# Side-chain replacements in a nanobody modelled against a nonstructural protein

The starting design is a 122-residue nanobody (VHH), modelled on a nonstructural protein whose sequence here may cover only one domain.

Target: MKNCVFTLYNNLSCRYGDVMSYPTEGFAQKVLSVQLPKMNMDLSEYELCRIGEIDVQTGLIEPCPVKRIPWNSIQPLEQKAE

Starting binder: QVQLQESGGGLVQAGGSLRLSCAASGTLSNVLAMGWYRQAPGKEREFVATILDDGDTKYADSVKGRFTISRDNAKNTVYLQMNSLKPEDTAVYYCAVTPESSRSPFGFSSYWGQGTQVTVSS

In silico complex, binder last:
Amino acid sequence: MKNCVFTLYNNLSCRYGDVMSYPTEGFAQKVLSVQLPKMNMDLSEYELCRIGEIDVQTGLIEPCPVKRIPWNSIQPLEQKAE
Amino acid sequence: QVQLQESGGGLVQAGGSLRLSCAASGTLSNVLAMGWYRQAPGKEREFVATILDDGDTKYADSVKGRFTISRDNAKNTVYLQMNSLKPEDTAVYYCAVTPESSRSPFGFSSYWGQGTQVTVSS
Repeated sequence: MKNCVFTLYNNLSCRYGDVMSYPTEGFAQKVLSVQLPKMNMDLSEYELCRIGEIDVQTGLIEPCPVKRIPWNSIQPLEQKAE
Repeated sequence: QVQLQESGGGLVQAGGSLRLSCAASGTLSNVLAMGWYRQAPGKEREFVATILDDGDTKYADSVKGRFTISRDNAKNTVYLQMNSLKPEDTAVYYCAVTPESSRSPFGFSSYWGQGTQVTVSS
């Protein structure tokens, strides 16, 4: 069983942050889009990046080229179902 | 504690120019980055430009060649020269600064200004 490995890229400082893992890209989008605003971190400052996978049984990490994952798929229901 | 003072917004005709400035004060370590975002009504806030402490710059594609960012490290002040303005540049412009001391578990984070309105009429 493998989790995806992520980091947040900050567009102002041009720096990557701490490494995180979540089951899927969609799971990471959903969790972080809720979590970051609660911490007063503006989503527009950051890009969610997938950088690899981790095997949760062995702990082995396989890197991948940085893949940017847009936040926009996590918009509320077109605010009241249309 | 960090305070940001923005100035330079206003109303201008298409093709005109404005110069925004933003001074950062308070308890600051080395300021890694200073930059600008903007938000038009009904749209997401979007990146405009940043300048790093080593002088490197980055611009959004929509402003390249028209906007120039610069900073005065002695004054902790960032400037945005906006030329050849278009109606689609109409937005609230937010100054942002990233001090070295802002490190969090998710990486570096920034202090934000209150925003200054830029309105470009056709």

Residues are numbered sequentially along each chain, not by an antibody scheme. All structures and binding effects described here are computed, not measured.

The binder gathers around the target loop that carries Leu12. Its Ala33 (CDR1), Tyr37 (framework), Thr50 (CDR2) and Ala96 (CDR3) all touch that leucine. In CDR3, Phe106 rests against a hydrophobic patch of target Leu8, Met20, Leu36, Met39 and Met41, while Phe108 and Ser110 supply hydrogen bonds. Framework Arg45 forms a salt bridge with target Asp42.

Each variant is compared with the template, the best design up to that point. Replacements are always in the binder.

## 1. L52S

The CDR2 replacement L52S is predicted to weaken binding to the target. In the template, Leu52 lies against target Ser13 and Cys14. The serine variant cannot be placed reliably, so its contacts are unknown, but a short polar side chain probably cannot provide the same nonpolar cover. Leu52 stays.

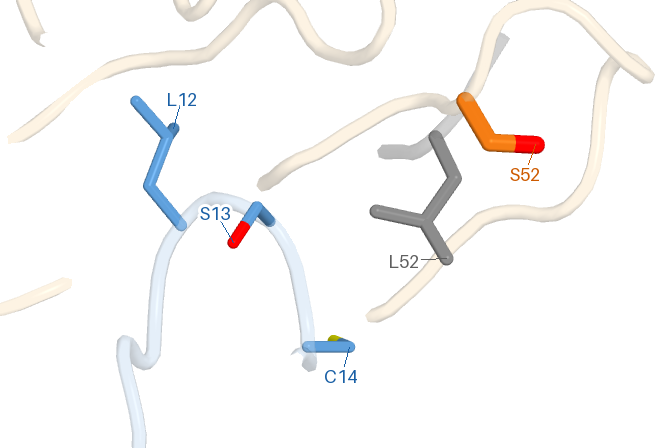
L52S beside target Leu12, Ser13 and Cys14, with the old side chain gray, the new one orange and target residues blue. Each close-up shows one of several predicted models, with close polar atoms joined by dashes; the discussion ignores those that don't recur across predictions.

## 2. T50P and A96I

In the double mutant T50P/A96I, predicted binding is greatly diminished. Binder Thr50 and Ala96 both touch target Leu12, and Thr50 also hydrogen-bonds to its backbone. The variant has no dependable docking position. Proline removes the hydroxyl and constrains the strand, while isoleucine adds bulk near the leucine. Either could be responsible, and neither is kept.

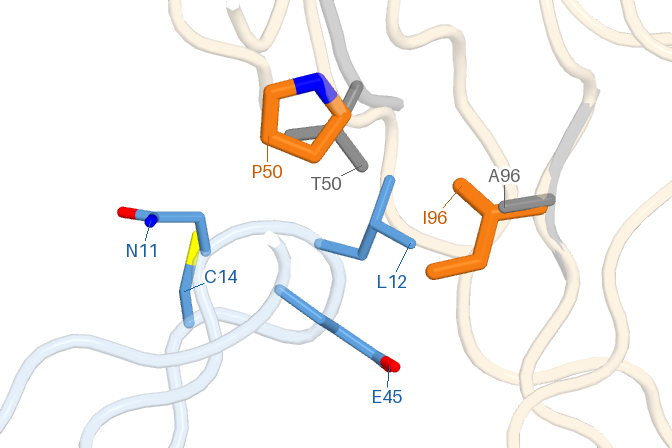
T50P and A96I, laid onto the template's pose, with target Asn11, Leu12, Cys14 and Glu45.

## 3. P105Y

For P105Y in CDR3, the predicted effect on binding is about neutral. The binder's proline only grazes target Asp18, and tyrosine does the same. The larger ring appears to be accommodated without finding a useful partner. The template retains Pro105.

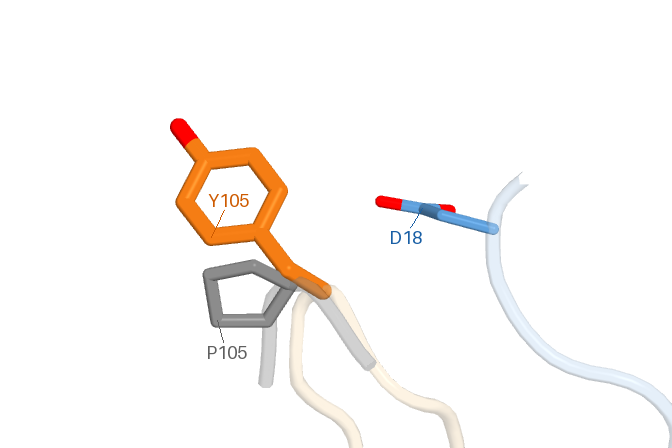
P105Y near target Asp18.

## 4. G35N

G35N in CDR1 is predicted to weaken binding sharply. Binder Gly35 lies just within reach of target Leu12, and with asparagine there the modelled complex becomes uncertain. The absence of a side chain may be what leaves room for the leucine, and an amide would be a poor neighbour for its hydrocarbon surface. Gly35 stays.

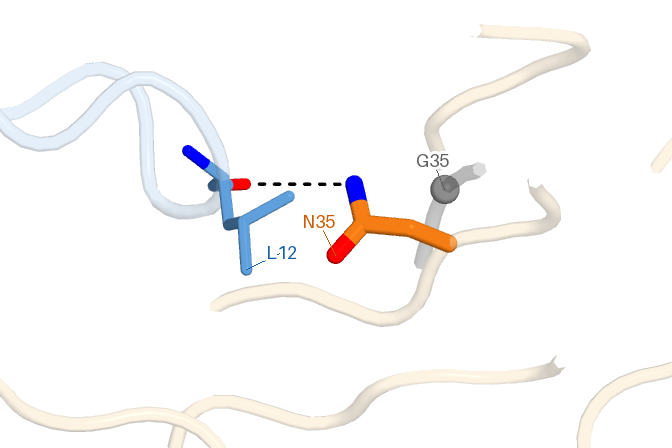
G35N next to target Leu12.

## 5. G35V

Mutant G35V shows greatly diminished binding in the model. The binder again has no reliable placement, where the glycine had allowed light contact with target Leu12. Valine is nonpolar and should suit a leucine chemically, so its failure alongside asparagine suggests a shortage of space more than a problem of polarity. The template is unchanged.

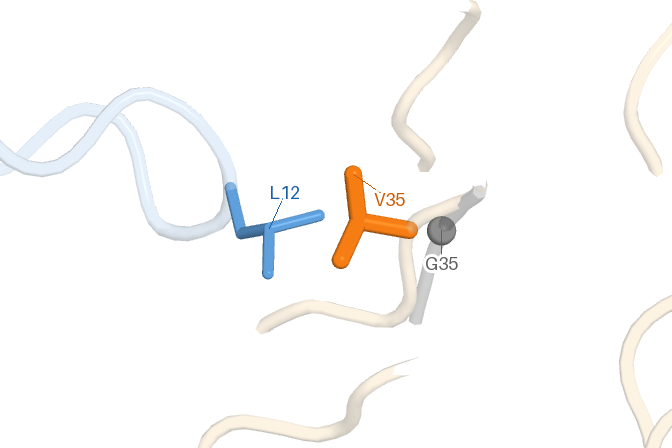
G35V, laid onto the template's pose, with target Leu12.

## 6. P105G and S110R

Taking P105G and S110R together, the computed result is strongly unfavorable. Binder Pro105 only brushes target Asp18, whereas Ser110 hydrogen-bonds to target Glu45 through both backbone and side chain. The variant yields no trustworthy arrangement. Glycine may loosen CDR3, and arginine, although its charge complements glutamate, may be too long for the serine's place. The two effects cannot be separated, and both replacements are dropped.

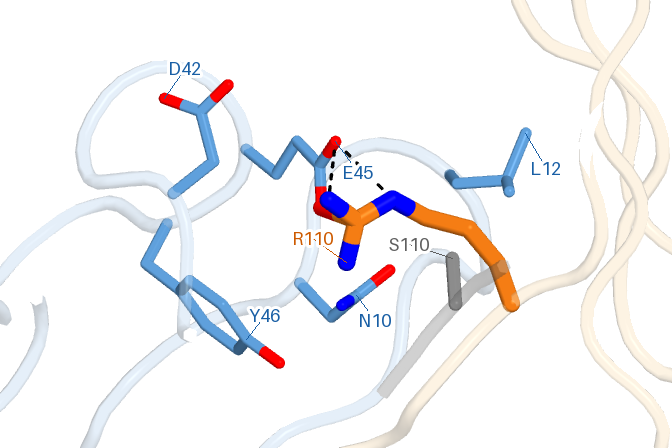
S110R among target Asn10, Leu12, Asp42, Glu45 and Tyr46.

## 7. P99K

The CDR3 replacement P99K is predicted to strengthen binding greatly. Neither proline nor lysine at this position keeps a steady contact with the target, but the surrounding interface changes. Binder Leu32 now meets target Ser13, binder Asp53 forms a salt bridge with target Arg15, and binder Thr98 hydrogen-bonds to target Asn10.

In exchange, binder Phe47 leaves target Asn11, and the backbone of binder Phe108 loses its hydrogen bonds to target Asn10 and Tyr46. The benefit appears indirect: removing the proline ring may free CDR3 to settle differently. This variant becomes the template.

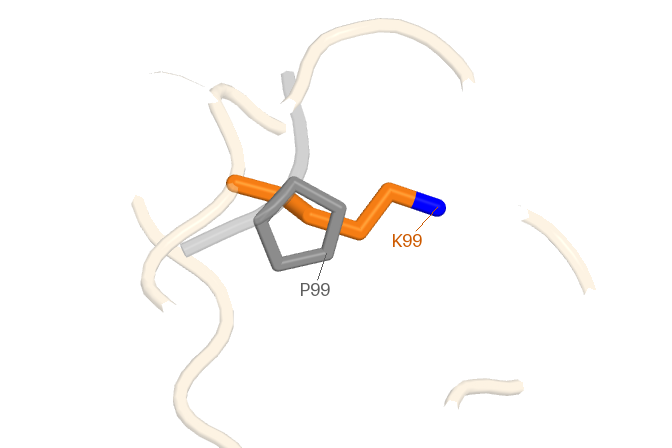
P99K, with the old binder laid onto the new pose and no target residue close enough to be drawn.

## 8. T98L

In mutant T98L, predicted binding is much reduced. Binder Thr98 touches target Asn10 and hydrogen-bonds to it and to Glu45. Leucine touches Asn10 and Ser13 but cannot make those bonds. Further along CDR3, Ser110 loses the backbone hydrogen bond to target Asn40 and the contact with Met41 that it has in the current template. The longer side chain may be displacing the loop. Thr98 stays.

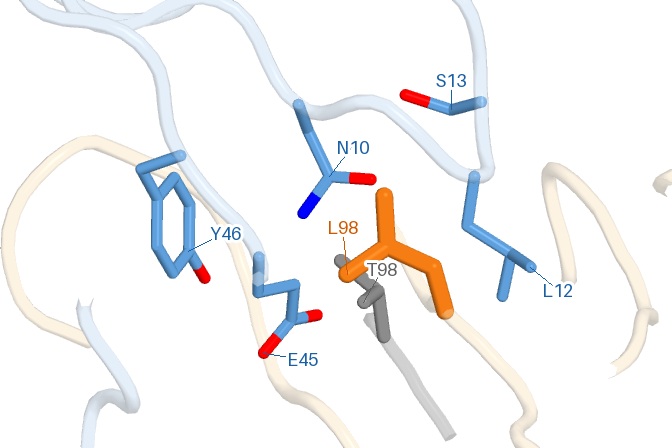
T98L with target Asn10, Leu12, Ser13, Glu45 and Tyr46.

## 9. L32I and S110G

For L32I combined with S110G, the predicted outcome is unfavorable. Isoleucine at binder position 32 keeps the leucine's contacts with target Ser13 and Arg15. Binder Ser110 had engaged target Asn40, Met41, Glu45 and Tyr46, mostly through hydrogen bonds, while glycine only skims Glu45.

A new salt bridge from binder Glu100 to target Arg15 does not compensate. The contacts point toward S110G as the costlier change, although it is not tested alone. Neither is carried forward.

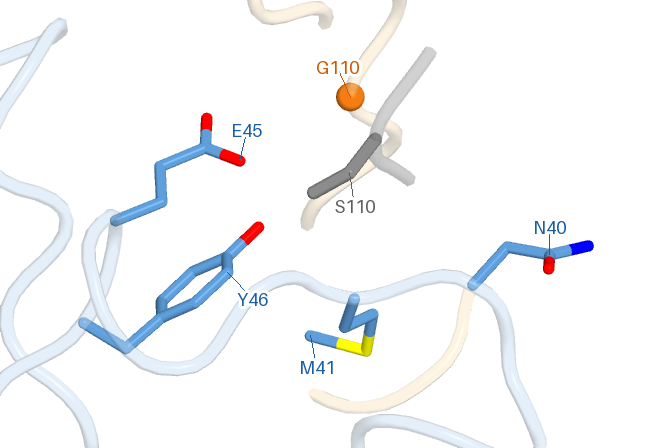
S110G with target Asn40, Met41, Glu45 and Tyr46.

## 10. F108Y

F108Y in CDR3 is predicted to weaken binding severely. Binder Phe108 sits against target Asn10, Arg15, Tyr16, Gly17 and Tyr46. Tyrosine stays against Asn10, Gly17 and Tyr46 and adds hydrogen bonds to the backbone of Arg15, Tyr16 and Gly17.

Binder Phe47 also regains target Asn11, but binder Thr98 loses its hold on Asn10, and Ser110 its backbone bond to Asn40. Accommodating the hydroxyl may shift CDR3 at a cost greater than the new bonds repay. Phe108 is retained.

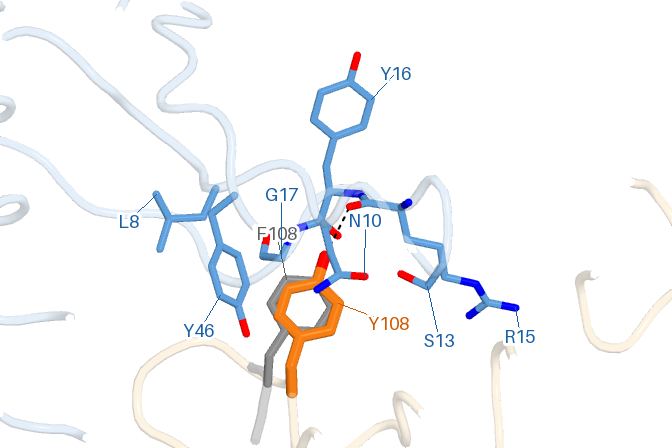
F108Y surrounded by target Leu8, Asn10, Ser13, Arg15, Tyr16, Gly17 and Tyr46.

## 11. A33S

Mutant A33S has greatly diminished predicted binding. The methyl group of binder Ala33 fits against target Leu12 and Ser13, whereas the serine variant finds no convincing position on the target. Even a small hydroxyl can be costly if it is buried without a hydrogen-bond partner, which may be the case here. Ala33 stays.

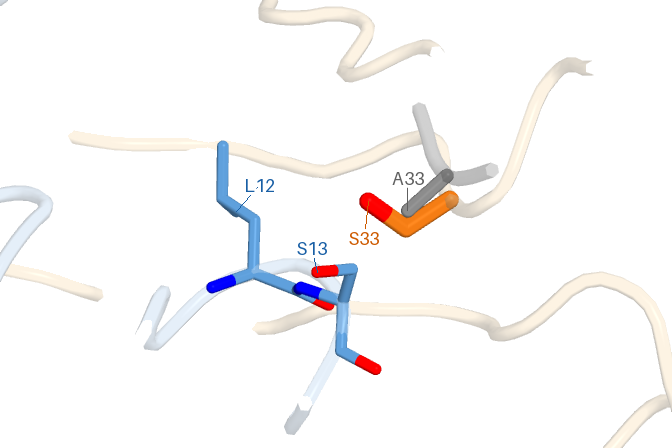
A33S beside target Leu12 and Ser13.

## 12. T98Q

For T98Q, the computed effect on binding is strongly unfavorable. Glutamine preserves the threonine's hydrogen bonds to target Asn10 and Glu45 and adds one to Ser13. However, binder Asp53 loses its salt bridge with target Arg15, and binder Ser110 again parts from target Asn40 and Met41. Leucine caused the same loss at Ser110, which suggests that length matters more than polarity at position 98. The replacement is dropped.

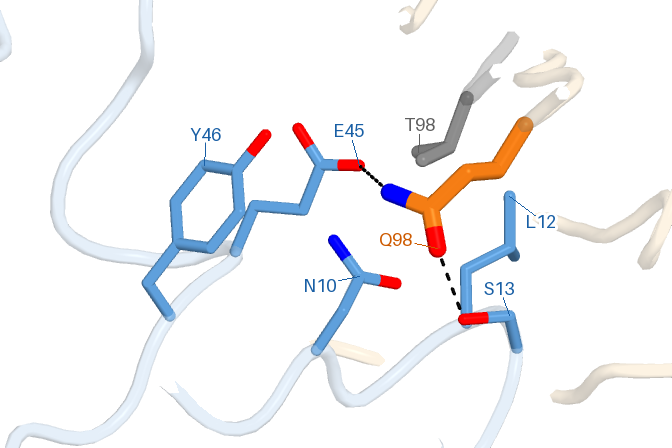
T98Q with target Asn10, Leu12, Ser13, Glu45 and Tyr46.

## 13. D53E and T98V

D53E in CDR2 together with T98V in CDR3 is predicted to strengthen binding. Glutamate gives up the aspartate's salt bridge to target Arg15 and has no steady partner. Valine gives up the threonine's hydrogen bonds but fits against target Asn10, Leu12 and Ser13. Binder Tyr37 gains a hydrogen bond to target Asn11.

Valine is close to threonine in size and shape, so it plausibly adds nonpolar contact without displacing the loop. Neither replacement is isolated, however, so the credit belongs to the pair. Both enter the template.

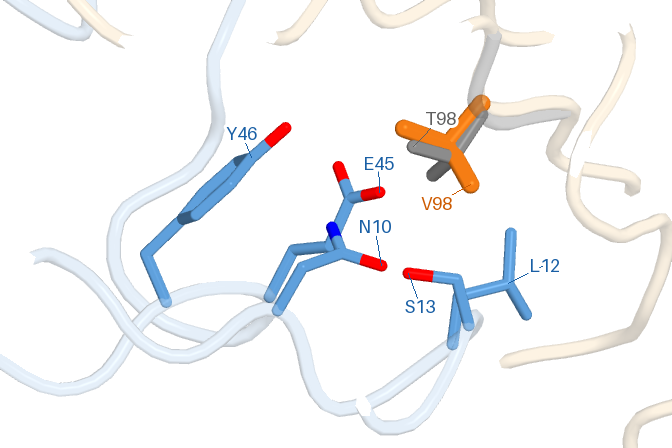
T98V with target Asn10, Leu12, Ser13, Glu45 and Tyr46.

## 14. T50S

In mutant T50S, predicted binding is enhanced. Serine keeps both the threonine's hydrogen bond to the backbone of target Leu12 and its contact with that residue. Binder Phe47 now reaches Leu12 as well, while binder Val98 loses touch with target Ser13. Removing a methyl group may let the leucine seat more closely against the framework. Ser50 is carried forward.

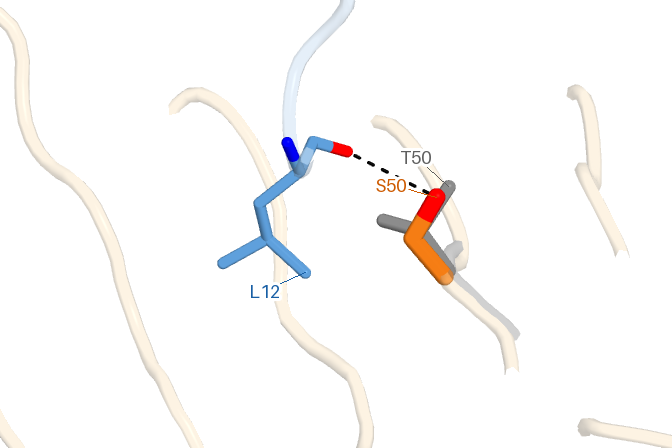
T50S next to target Leu12.

## 15. A96K

For A96K, the prediction is strongly unfavorable. Binder Ala96 makes only marginal contact with target Leu12 in this template. Lysine lies against Leu12 and Glu45 and forms a salt bridge with the latter, and binder Val98 regains target Ser13.

Yet binder Trp112 loses its contact with Glu45, and Ser110 separates from target Asn40 and Met41. The long side chain seems to gain its ion pair by pushing aside established contacts. Ala96 stays.

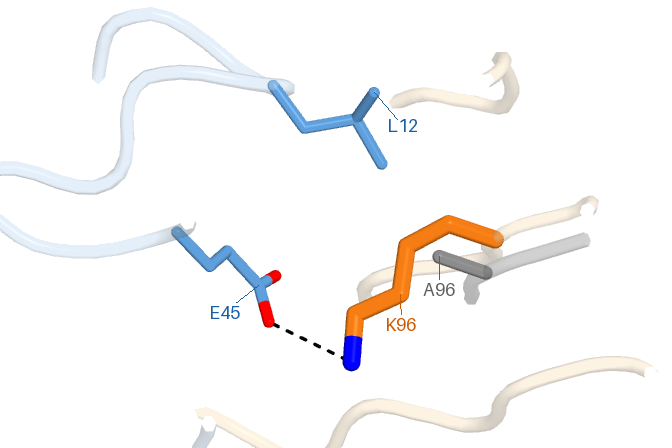
A96K with target Leu12 and Glu45.

## 16. S50L

The CDR2 replacement S50L is predicted to weaken binding drastically. Leucine lacks the hydroxyl with which binder Ser50 bonds to the backbone of target Leu12, and it is much larger. The variant cannot be docked with confidence. Together with the preference for serine over threonine, this suggests a tight site suited to a small hydrogen-bonding residue. Ser50 is retained.

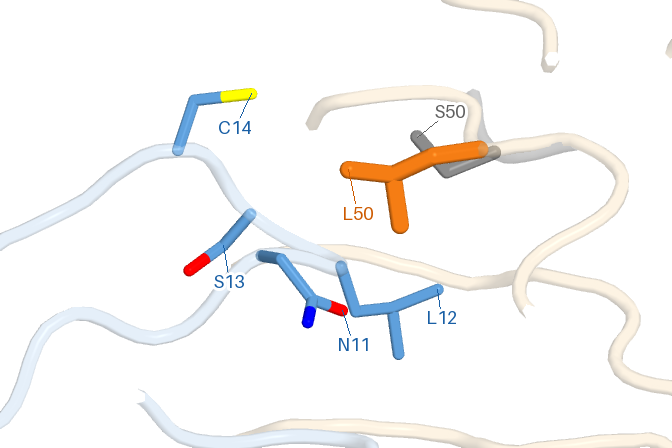
S50L, laid onto the template's pose, with target Asn11, Leu12, Ser13 and Cys14.

## The best design and what the target favors

The best design is variant 14, carrying T50S, D53E, T98V and P99K. Its predicted binding is far better than that of the start, and its interface is modelled with confidence.

Final binder: QVQLQESGGGLVQAGGSLRLSCAASGTLSNVLAMGWYRQAPGKEREFVASILEDGDTKYADSVKGRFTISRDNAKNTVYLQMNSLKPEDTAVYYCAVVKESSRSPFGFSSYWGQGTQVTVSS

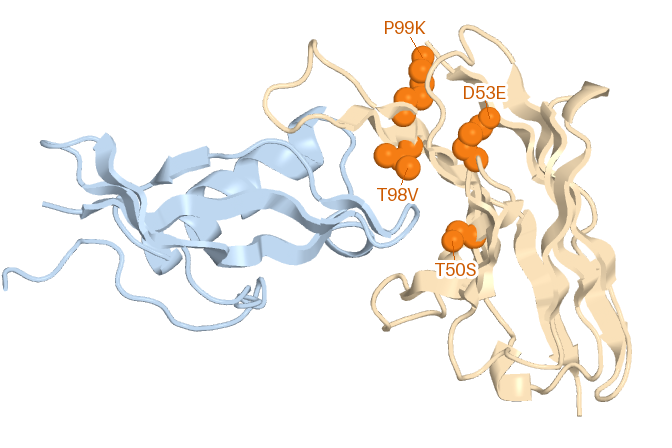
The final complex, with the target pale blue, the binder pale orange and the side chains that differ from the start as orange spheres.

The predictions favor a close-fitting cradle for target Leu12, with small binder residues (Ala33, Gly35, Ser50 and Ala96) flanked by aromatic Tyr37 and Phe47. Position 50 does best with a small hydroxyl that reaches the target backbone, and position 52 with leucine rather than serine. In CDR3, they favor a short, branched residue at 98 and lysine over proline at 99.

Binder Phe106 covers the target's hydrophobic patch, and framework Arg45 pairs with target Asp42, although neither is varied here. Position 108 favors phenylalanine over tyrosine. Binder Ser110 and Trp112 hold the target segment from Asn40 to Tyr46, and losing the Ser110 bond to Asn40 repeatedly accompanies weaker predicted binding.

The predictions argue against added bulk around target Leu12, a hydroxyl at binder position 33, long side chains at 96 or 98, and new hydrogen bonds or salt bridges that come at the expense of the existing CDR3 fit.